# Fitting a nanobody to an archaeal UmuC domain-containing protein

A leucine sits at the end of a helix on our target, an oily side chain among charged neighbours. The target is a UmuC domain-containing protein from an Altiarchaeales archaeon, possibly just one domain of it, and the binder is a nanobody of 123 residues. Every structure and effect on binding here is a prediction, presumably a reasonable guess, and none is measured.

Target sequence: MEISNIGKSTGIKIDMGNANLLLIKADKGFIMCGYLDMETAEKLKDAACIVKGVKNFDDMLNGKIVKVTTNARELGIKEGMSGKDALKILEK

Starting nanobody: QVQLQESGGGLVQAGGSLRLSCAASERSSSIAITGWFRQAPGREREFLAQITRKYGYPYYAESVKDRTTISRDNAKNTVYLEMNNLNADDTGIYFCAADRPGSDRGLNEFDYWGQGTQVTVSS

Structure prediction before any mutation:
Amino acid sequence: MEISNIGKSTGIKIDMGNANLLLIKADKGFIMCGYLDMETAEKLKDAACIVKGVKNFDDMLNGKIVKVTTNARELGIKEGMSGKDALKILEK
Amino acid sequence: QVQLQESGGGLVQAGGSLRLSCAASERSSSIAITGWFRQAPGREREFLAQITRKYGYPYYAESVKDRTTISRDNAKNTVYLEMNNLNADDTGIYFCAADRPGSDRGLNEFDYWGQGTQVTVSS
């Protein structure tokens, strides 16, 4: 398990065997890899968004957001935004 | 159902500034995010900026962020776009756009669109 500082946020990487679990947790919410269940995140009222096909934190930051929860959209995060830009919003 | 009306366009001198307004016809609770776009002749429509109604969080296109400010006045149901240091490449039709709460639109798509206002930058 790897825990890293990413700007004002915390990155967590776990080798799951067939893929990495990747998470960047900021003050207002988080960016996660494709392991995130959107229905659960919506029910919990998380400000959460997904970047798929990522192996490391750089892939998350340079990738495109493909799904957003309602609360993430209320912060101004949309599909097509880069992970880096979404993270800046989540760190406000 | 929501109607958006842009104003503040017209002729501007190079090096000058523009200040556009986007007024909504209905209560502001019907709008979650307001954005601004522009379209130069012969080019595709270009995202400039957006702002959330609830939190006032702006987001800017990289190409214009150094000289552009988006702001809102929720009491007037109005969103403003200011852009400085204009040049001929800034000439085009500027569109206001908005999403309703719960919208599922991506970054370059919005639920409602204004008719646009012409901005012409003279040299």

Numbering is sequential along each chain, with no antibody scheme. The leucine is the target's L75, and the nanobody's CDR2 loop gathers around it, while CDR3 meets the target's R73, K78 and E79. Each candidate is made from, and compared with, the best design so far, called the reference.

## Both loops and their edges

What does E109Q do in CDR3? It is predicted to be neutral, so the starting design remains the reference. Glutamate and glutamine both hydrogen-bond to the target's K78 through their backbone, which may be why the charge seems dispensable.

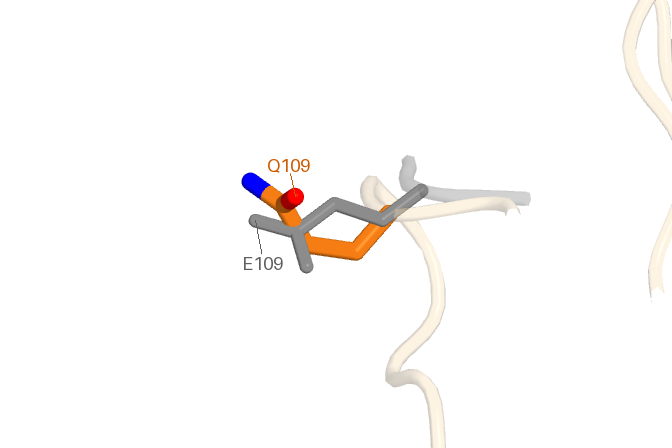
E109Q, with the old side chain gray and the new one orange; target residues, blue in these close-ups, are too distant to appear here. Throughout, dashed lines are the polar contacts of just the one model drawn; some don't hold up in repeat predictions, and the text doesn't count them.

How about T52I+D104Q, one edit in each loop? The pair is expected to hurt badly. In the reference, T52 rests against the target's L75, and D104 only grazes the target's R73 and E79. The candidate cannot be placed reliably on the target. Isoleucine might crowd a spot that fits threonine, but either edit could be responsible.

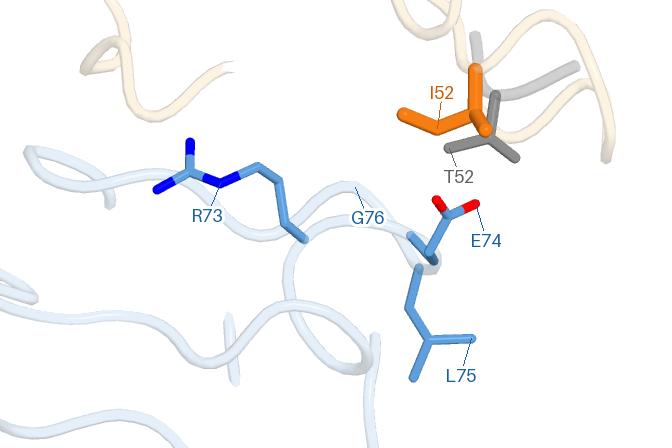
T52I beside target residues R73, E74, L75 and G76.

Can CDR2 take K54Y+Y55F+Y59Q? This is predicted to be strongly deleterious, and no dependable binding mode emerges. The edits remove the charge that pairs K54 with the target's E74, the hydroxyl of Y55 near the target's E74 and L75, and the Y59 ring that lies on the target's M81 and D85. Their separate costs are unknown.

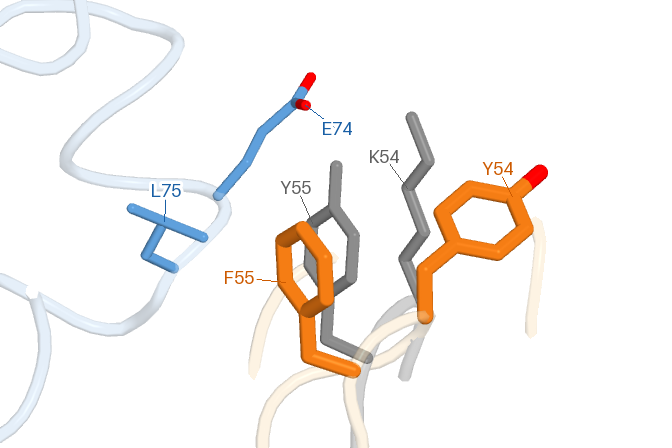
Y55F and K54Y, laid onto the reference pose, with target residues E74 and L75.

What happens with R53I+D104T? It is expected to help, and becomes the reference. Position 53 in CDR2 has no stable target contact before or after. In CDR3, T104 still skims the target's R73 but no longer its E79. Removing an acid near that glutamate might ease repulsion, though such faint contacts explain little and neither edit is tested alone.

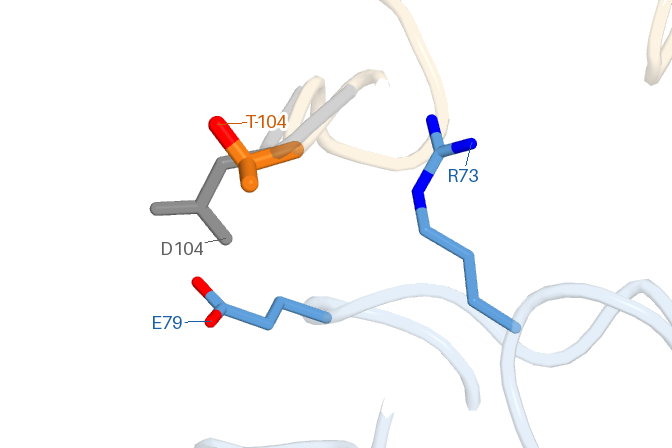
D104T near target residues R73 and E79.

And G106P, within CDR3? The proline is predicted to be beneficial and is carried forward. Glycine's backbone hydrogen bond to the target's K78 gives way to a ring pressed against the target's E79, and the neighbouring binder residue L107 gains contact with the target's G80. Proline restricts backbone motion, so it may also hold the loop in a suitable shape.

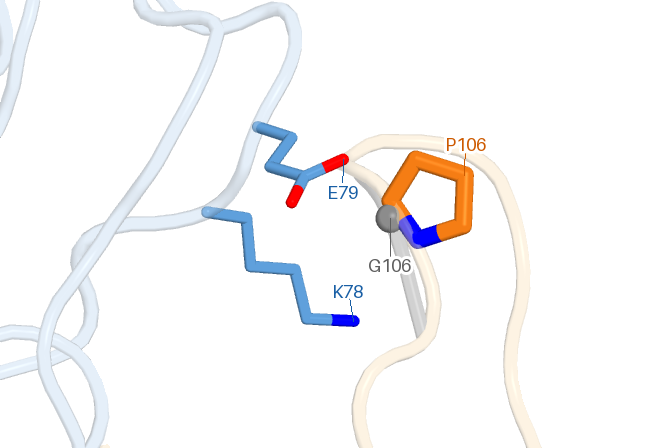
G106P with target residues K78 and E79.

Does S28A+R105A make a difference? It is expected to change little, and is not kept. Position 28 in CDR1 has no lasting contact either way. Position 105 bonds to the target's R73 through its backbone, which alanine can do just as arginine does.

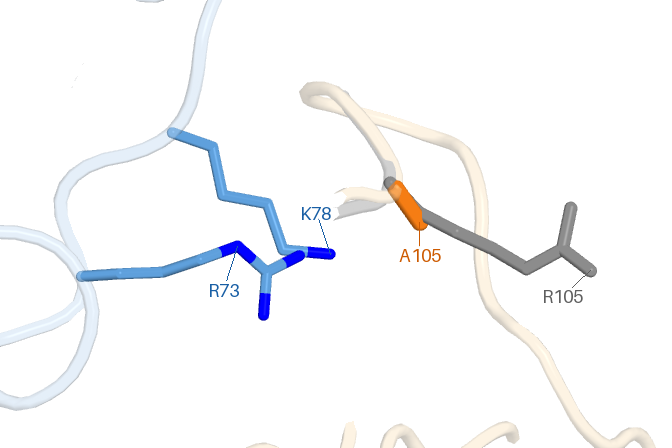
R105A with target residues R73 and K78.

## The CDR2 tyrosines

What follows from Y59T? This edit is expected to hurt. Tyrosine lies against the target's M81 and D85 and hydrogen-bonds to that aspartate, whereas threonine merely brushes the target's I89. The binder's D99 also loses its salt bridge to the target's R73. Threonine has a hydroxyl too, so the missing features are probably reach and ring surface.

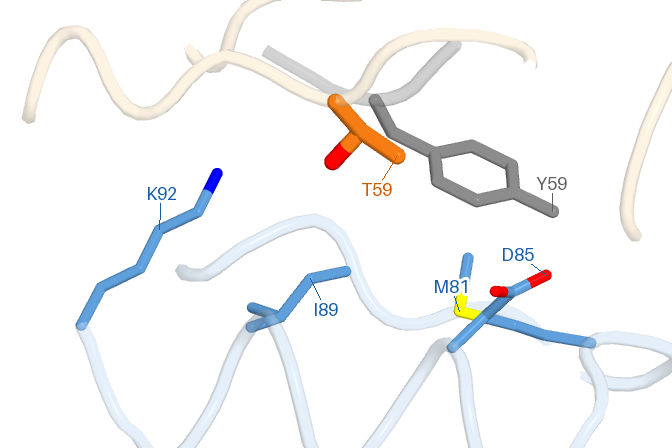
Y59T among target residues M81, D85, I89 and K92.

How does Y57L+L107F fare? It is predicted to be deleterious. L57 keeps tyrosine's contact with the target's L75 but loses the target's K92, and the binder's Y55 slips off L75. F107 makes the same contacts as leucine. New contacts, from binder Y59 to target I89 and binder E62 to target K88, apparently do not compensate.

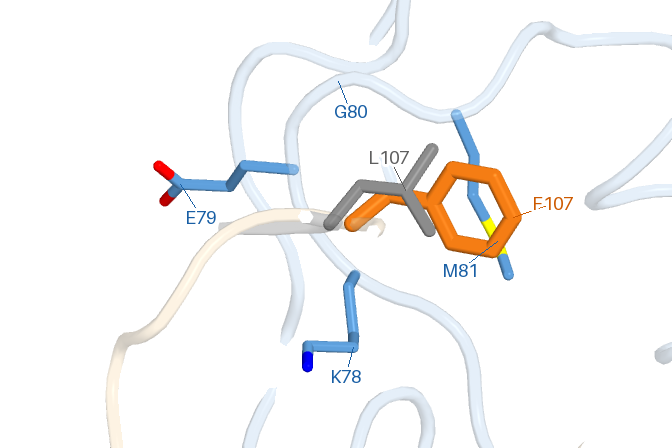
L107F alongside target residues K78, E79, G80 and M81.

What about Y57Q+P106H? Together they are expected to hurt. Q57 keeps the target's K92 but loses its L75, as might suit a polar side chain. H106 still leans on the target's E79, though without proline's rigidity, and the salt bridge from binder D99 to target R73 disappears. Either edit could account for the decline.

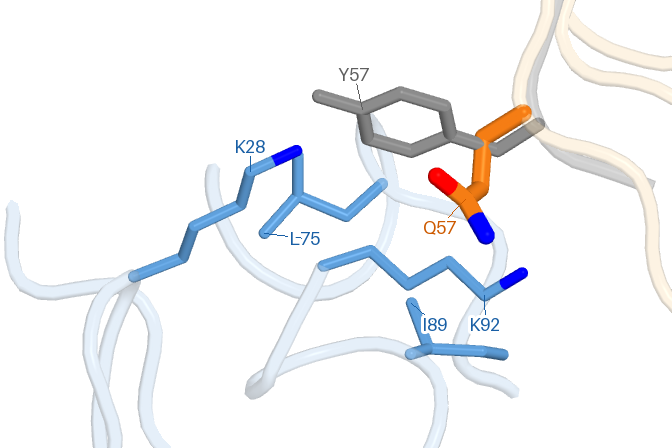
Y57Q with target residues K28, L75, I89 and K92.

## The charges of CDR3

What does D99W bring? It is predicted to be neutral, and aspartate stays. The salt bridges to the target's R73 and K78 are replaced by tryptophan packing against the target's T70, R73 and E74. The nanobody shifts: its F47 and Y59 reach the target's K78, while its T52 and Y57 leave the target's L75. A similar outcome can conceal a different interface.

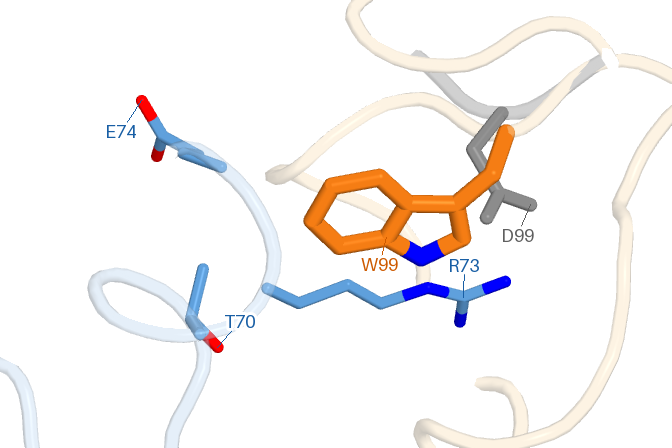
D99W with target residues T70, R73 and E74, the old binder laid onto the new pose.

What if the earlier alanines return as S28A+R105A+N108E? This candidate is expected to help, and all three edits enter the reference. A105 keeps the backbone bond to the target's R73, while positions 28 and 108 form no persistent contact. The alanines alone are neutral against the same reference, so N108E appears to make the difference, at least in their company.

An unfavourable approach between binder K65 and target K88 also goes away. The added negative charge may suit the site's lysines and arginine, but no direct contact explains the gain.

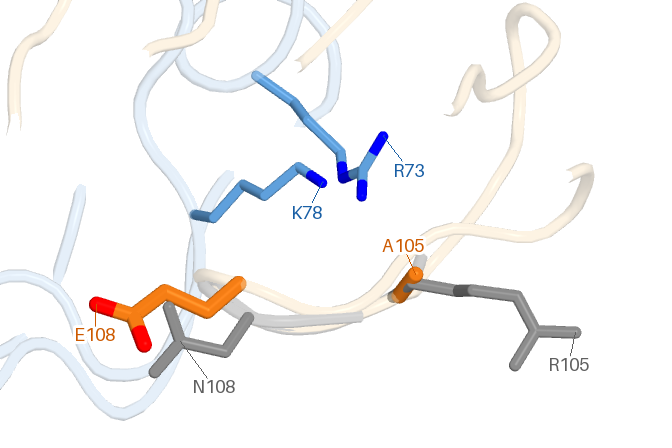
R105A and N108E with target residues R73 and K78.

## Across the target's helix and adjoining loop

Where does Y55R+S103Q+F110Y lead? It is predicted to be highly deleterious, leaving no trustworthy pose. In the reference, Y55 covers the target's E74 and L75, the S103 backbone bonds to the target's R73, and F110 just reaches the target's K78. Arginine may be a poor substitute for a ring against leucine, though that edit is not isolated.

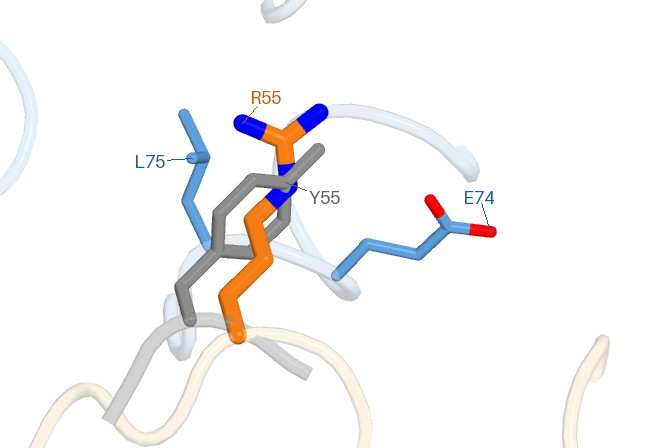
Y55R beside target residues E74 and L75.

What is the effect of Y57G+L107F? It is expected to hurt severely. G57 hardly reaches the target's L75, while F107 preserves leucine's contacts. Despite some gains elsewhere, binder Y55 loses target L75, binder D99 loses its salt bridge to target R73, and binder P106 loses target E79. The drop exceeds that of Y57L+L107F, suggesting that bulk at position 57 matters, although the reference has changed in between.

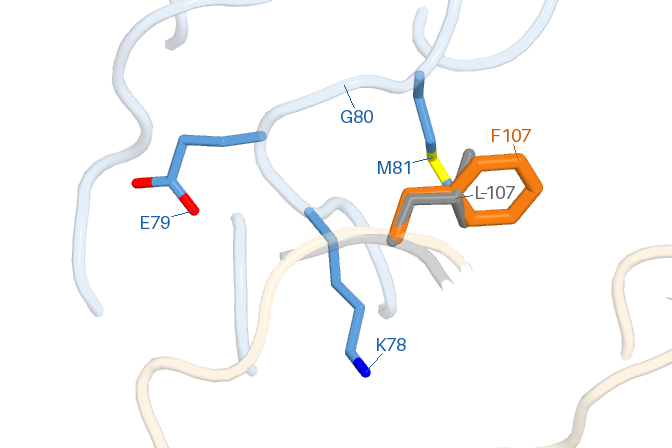
L107F with target residues K78 through M81.

How does CDR3 respond to A105S+P106G? The pair is predicted to be deleterious. S105 adds hydrogen bonds to the target's R73 and K78, binder S103 adds one to R73, and G106 regains its backbone bond to K78. But proline's packing on the target's E79 is gone. Given the earlier G106P result, that packing and rigidity plausibly outweigh extra hydrogen bonds, for which water competes.

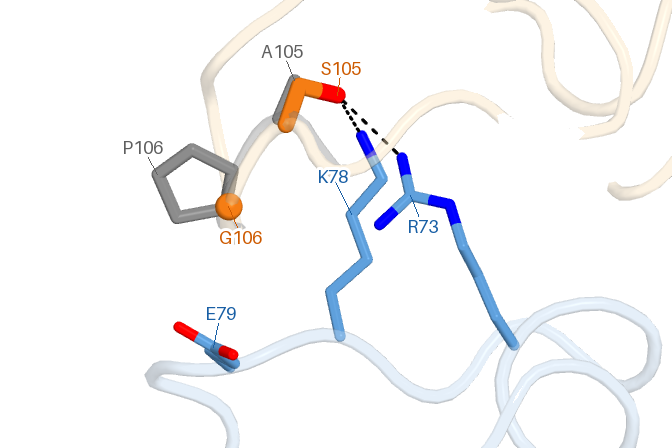
A105S and P106G with target residues R73, K78 and E79.

And to T104W+L107P+E109Y? These are expected to hurt greatly, and the complex has no reliable arrangement. In the reference, L107 rests on the target's G80 and M81 and bonds backbone to backbone with its E79. Proline lacks an amide hydrogen and could disrupt that pairing. The bulky rings at 104 and 109 may also contribute.

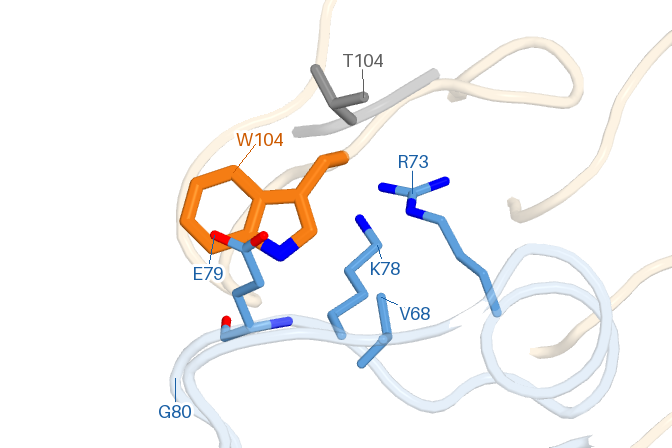
T104W, laid onto the reference pose, with target residues V68, R73, K78, E79 and G80.

## The rim and centre of the site

Does I33T+P58K, in CDR1 and CDR2, matter? It is predicted to be very deleterious, with no convincing placement on the target. I33 only lightly touches the target's R73, G76 and K78, as P58 does the target's K92, so the contacts say little. These residues may support loop shape, or the new lysine may repel K92.

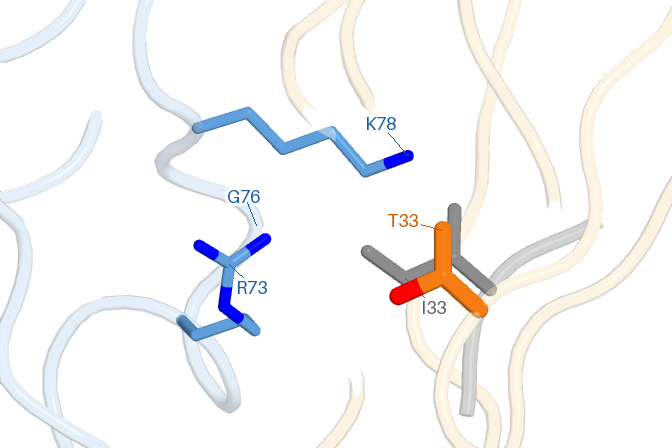
I33T near target residues R73, G76 and K78.

What comes of T52R+Y57L+S103Y? It is expected to hurt a great deal, and its contacts cannot be read with confidence. T52 and Y57 both meet the target's L75 in the reference, and S103 bonds to the target's R73. A long, charged arginine may fit poorly at 52, but the other edits are suspects too.

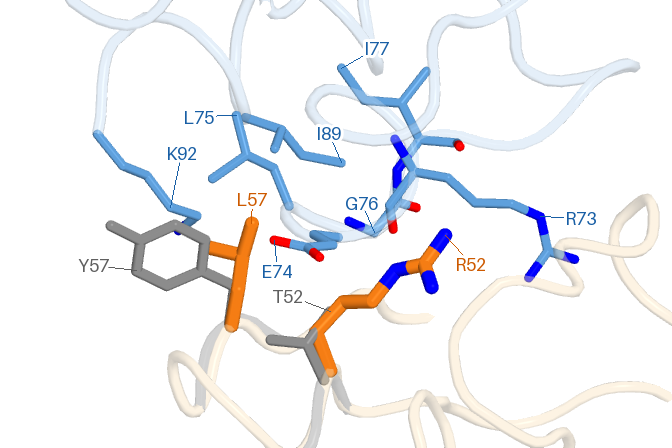
Y57L and T52R, laid onto the reference pose, with target residues including L75, I89 and K92.

How about A105Y+L107R+E109Y? This is predicted to be strongly deleterious, again without a credible pose. All three positions make backbone hydrogen bonds in the reference, to the target's R73, E79 and K78 respectively. Larger side chains might displace that backbone, and arginine may suit the target's M81 less than leucine does.

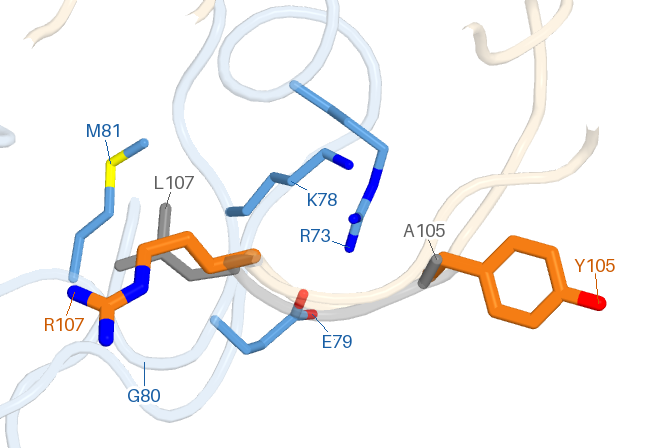
L107R and A105Y with target residues R73, K78, E79, G80 and M81.

## The whole interface

The best design carries S28A+R53I+D104T+R105A+G106P+N108E. It is predicted to be far better than the start, with a moderately confident interface.

Final nanobody: QVQLQESGGGLVQAGGSLRLSCAASERASSIAITGWFRQAPGREREFLAQITIKYGYPYYAESVKDRTTISRDNAKNTVYLEMNNLNADDTGIYFCAADRPGSTAPLEEFDYWGQGTQVTVSS

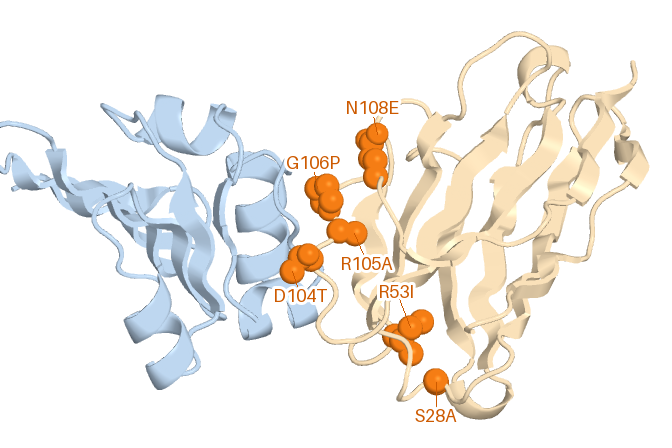
The final complex, target pale blue and binder pale orange, with side chains that differ from the start as orange spheres.

In CDR2, the predictions favor a small T52 and aromatic Y55 and Y57 around the target's L75, with a positive K54 facing the target's E74. They also favor a long, hydrogen-bonding Y59 over the target's M81 and D85, the only one of these preferences tested by a lone edit. The binder's Q50 bonds to the backbone of the target's G76 and is never varied.

In CDR3, they favor proline at 106 against the target's E79, leucine at 107 on the target's G80 and M81, and intact backbone bonds from 103, 105, 107 and 109. Alanine suffices at 105, and glutamate is preferred at 108. The binder's D99 pairs with the target's R73 and K78, though tryptophan does about as well in another pose.

The predictions argue against shrinking the tyrosines at 57 and 59 or trading the proline at 106 for hydrogen bonds. They also disfavor adding several bulky residues to CDR3 at once, and changing the binder's I33 and P58 together, however light their contacts look.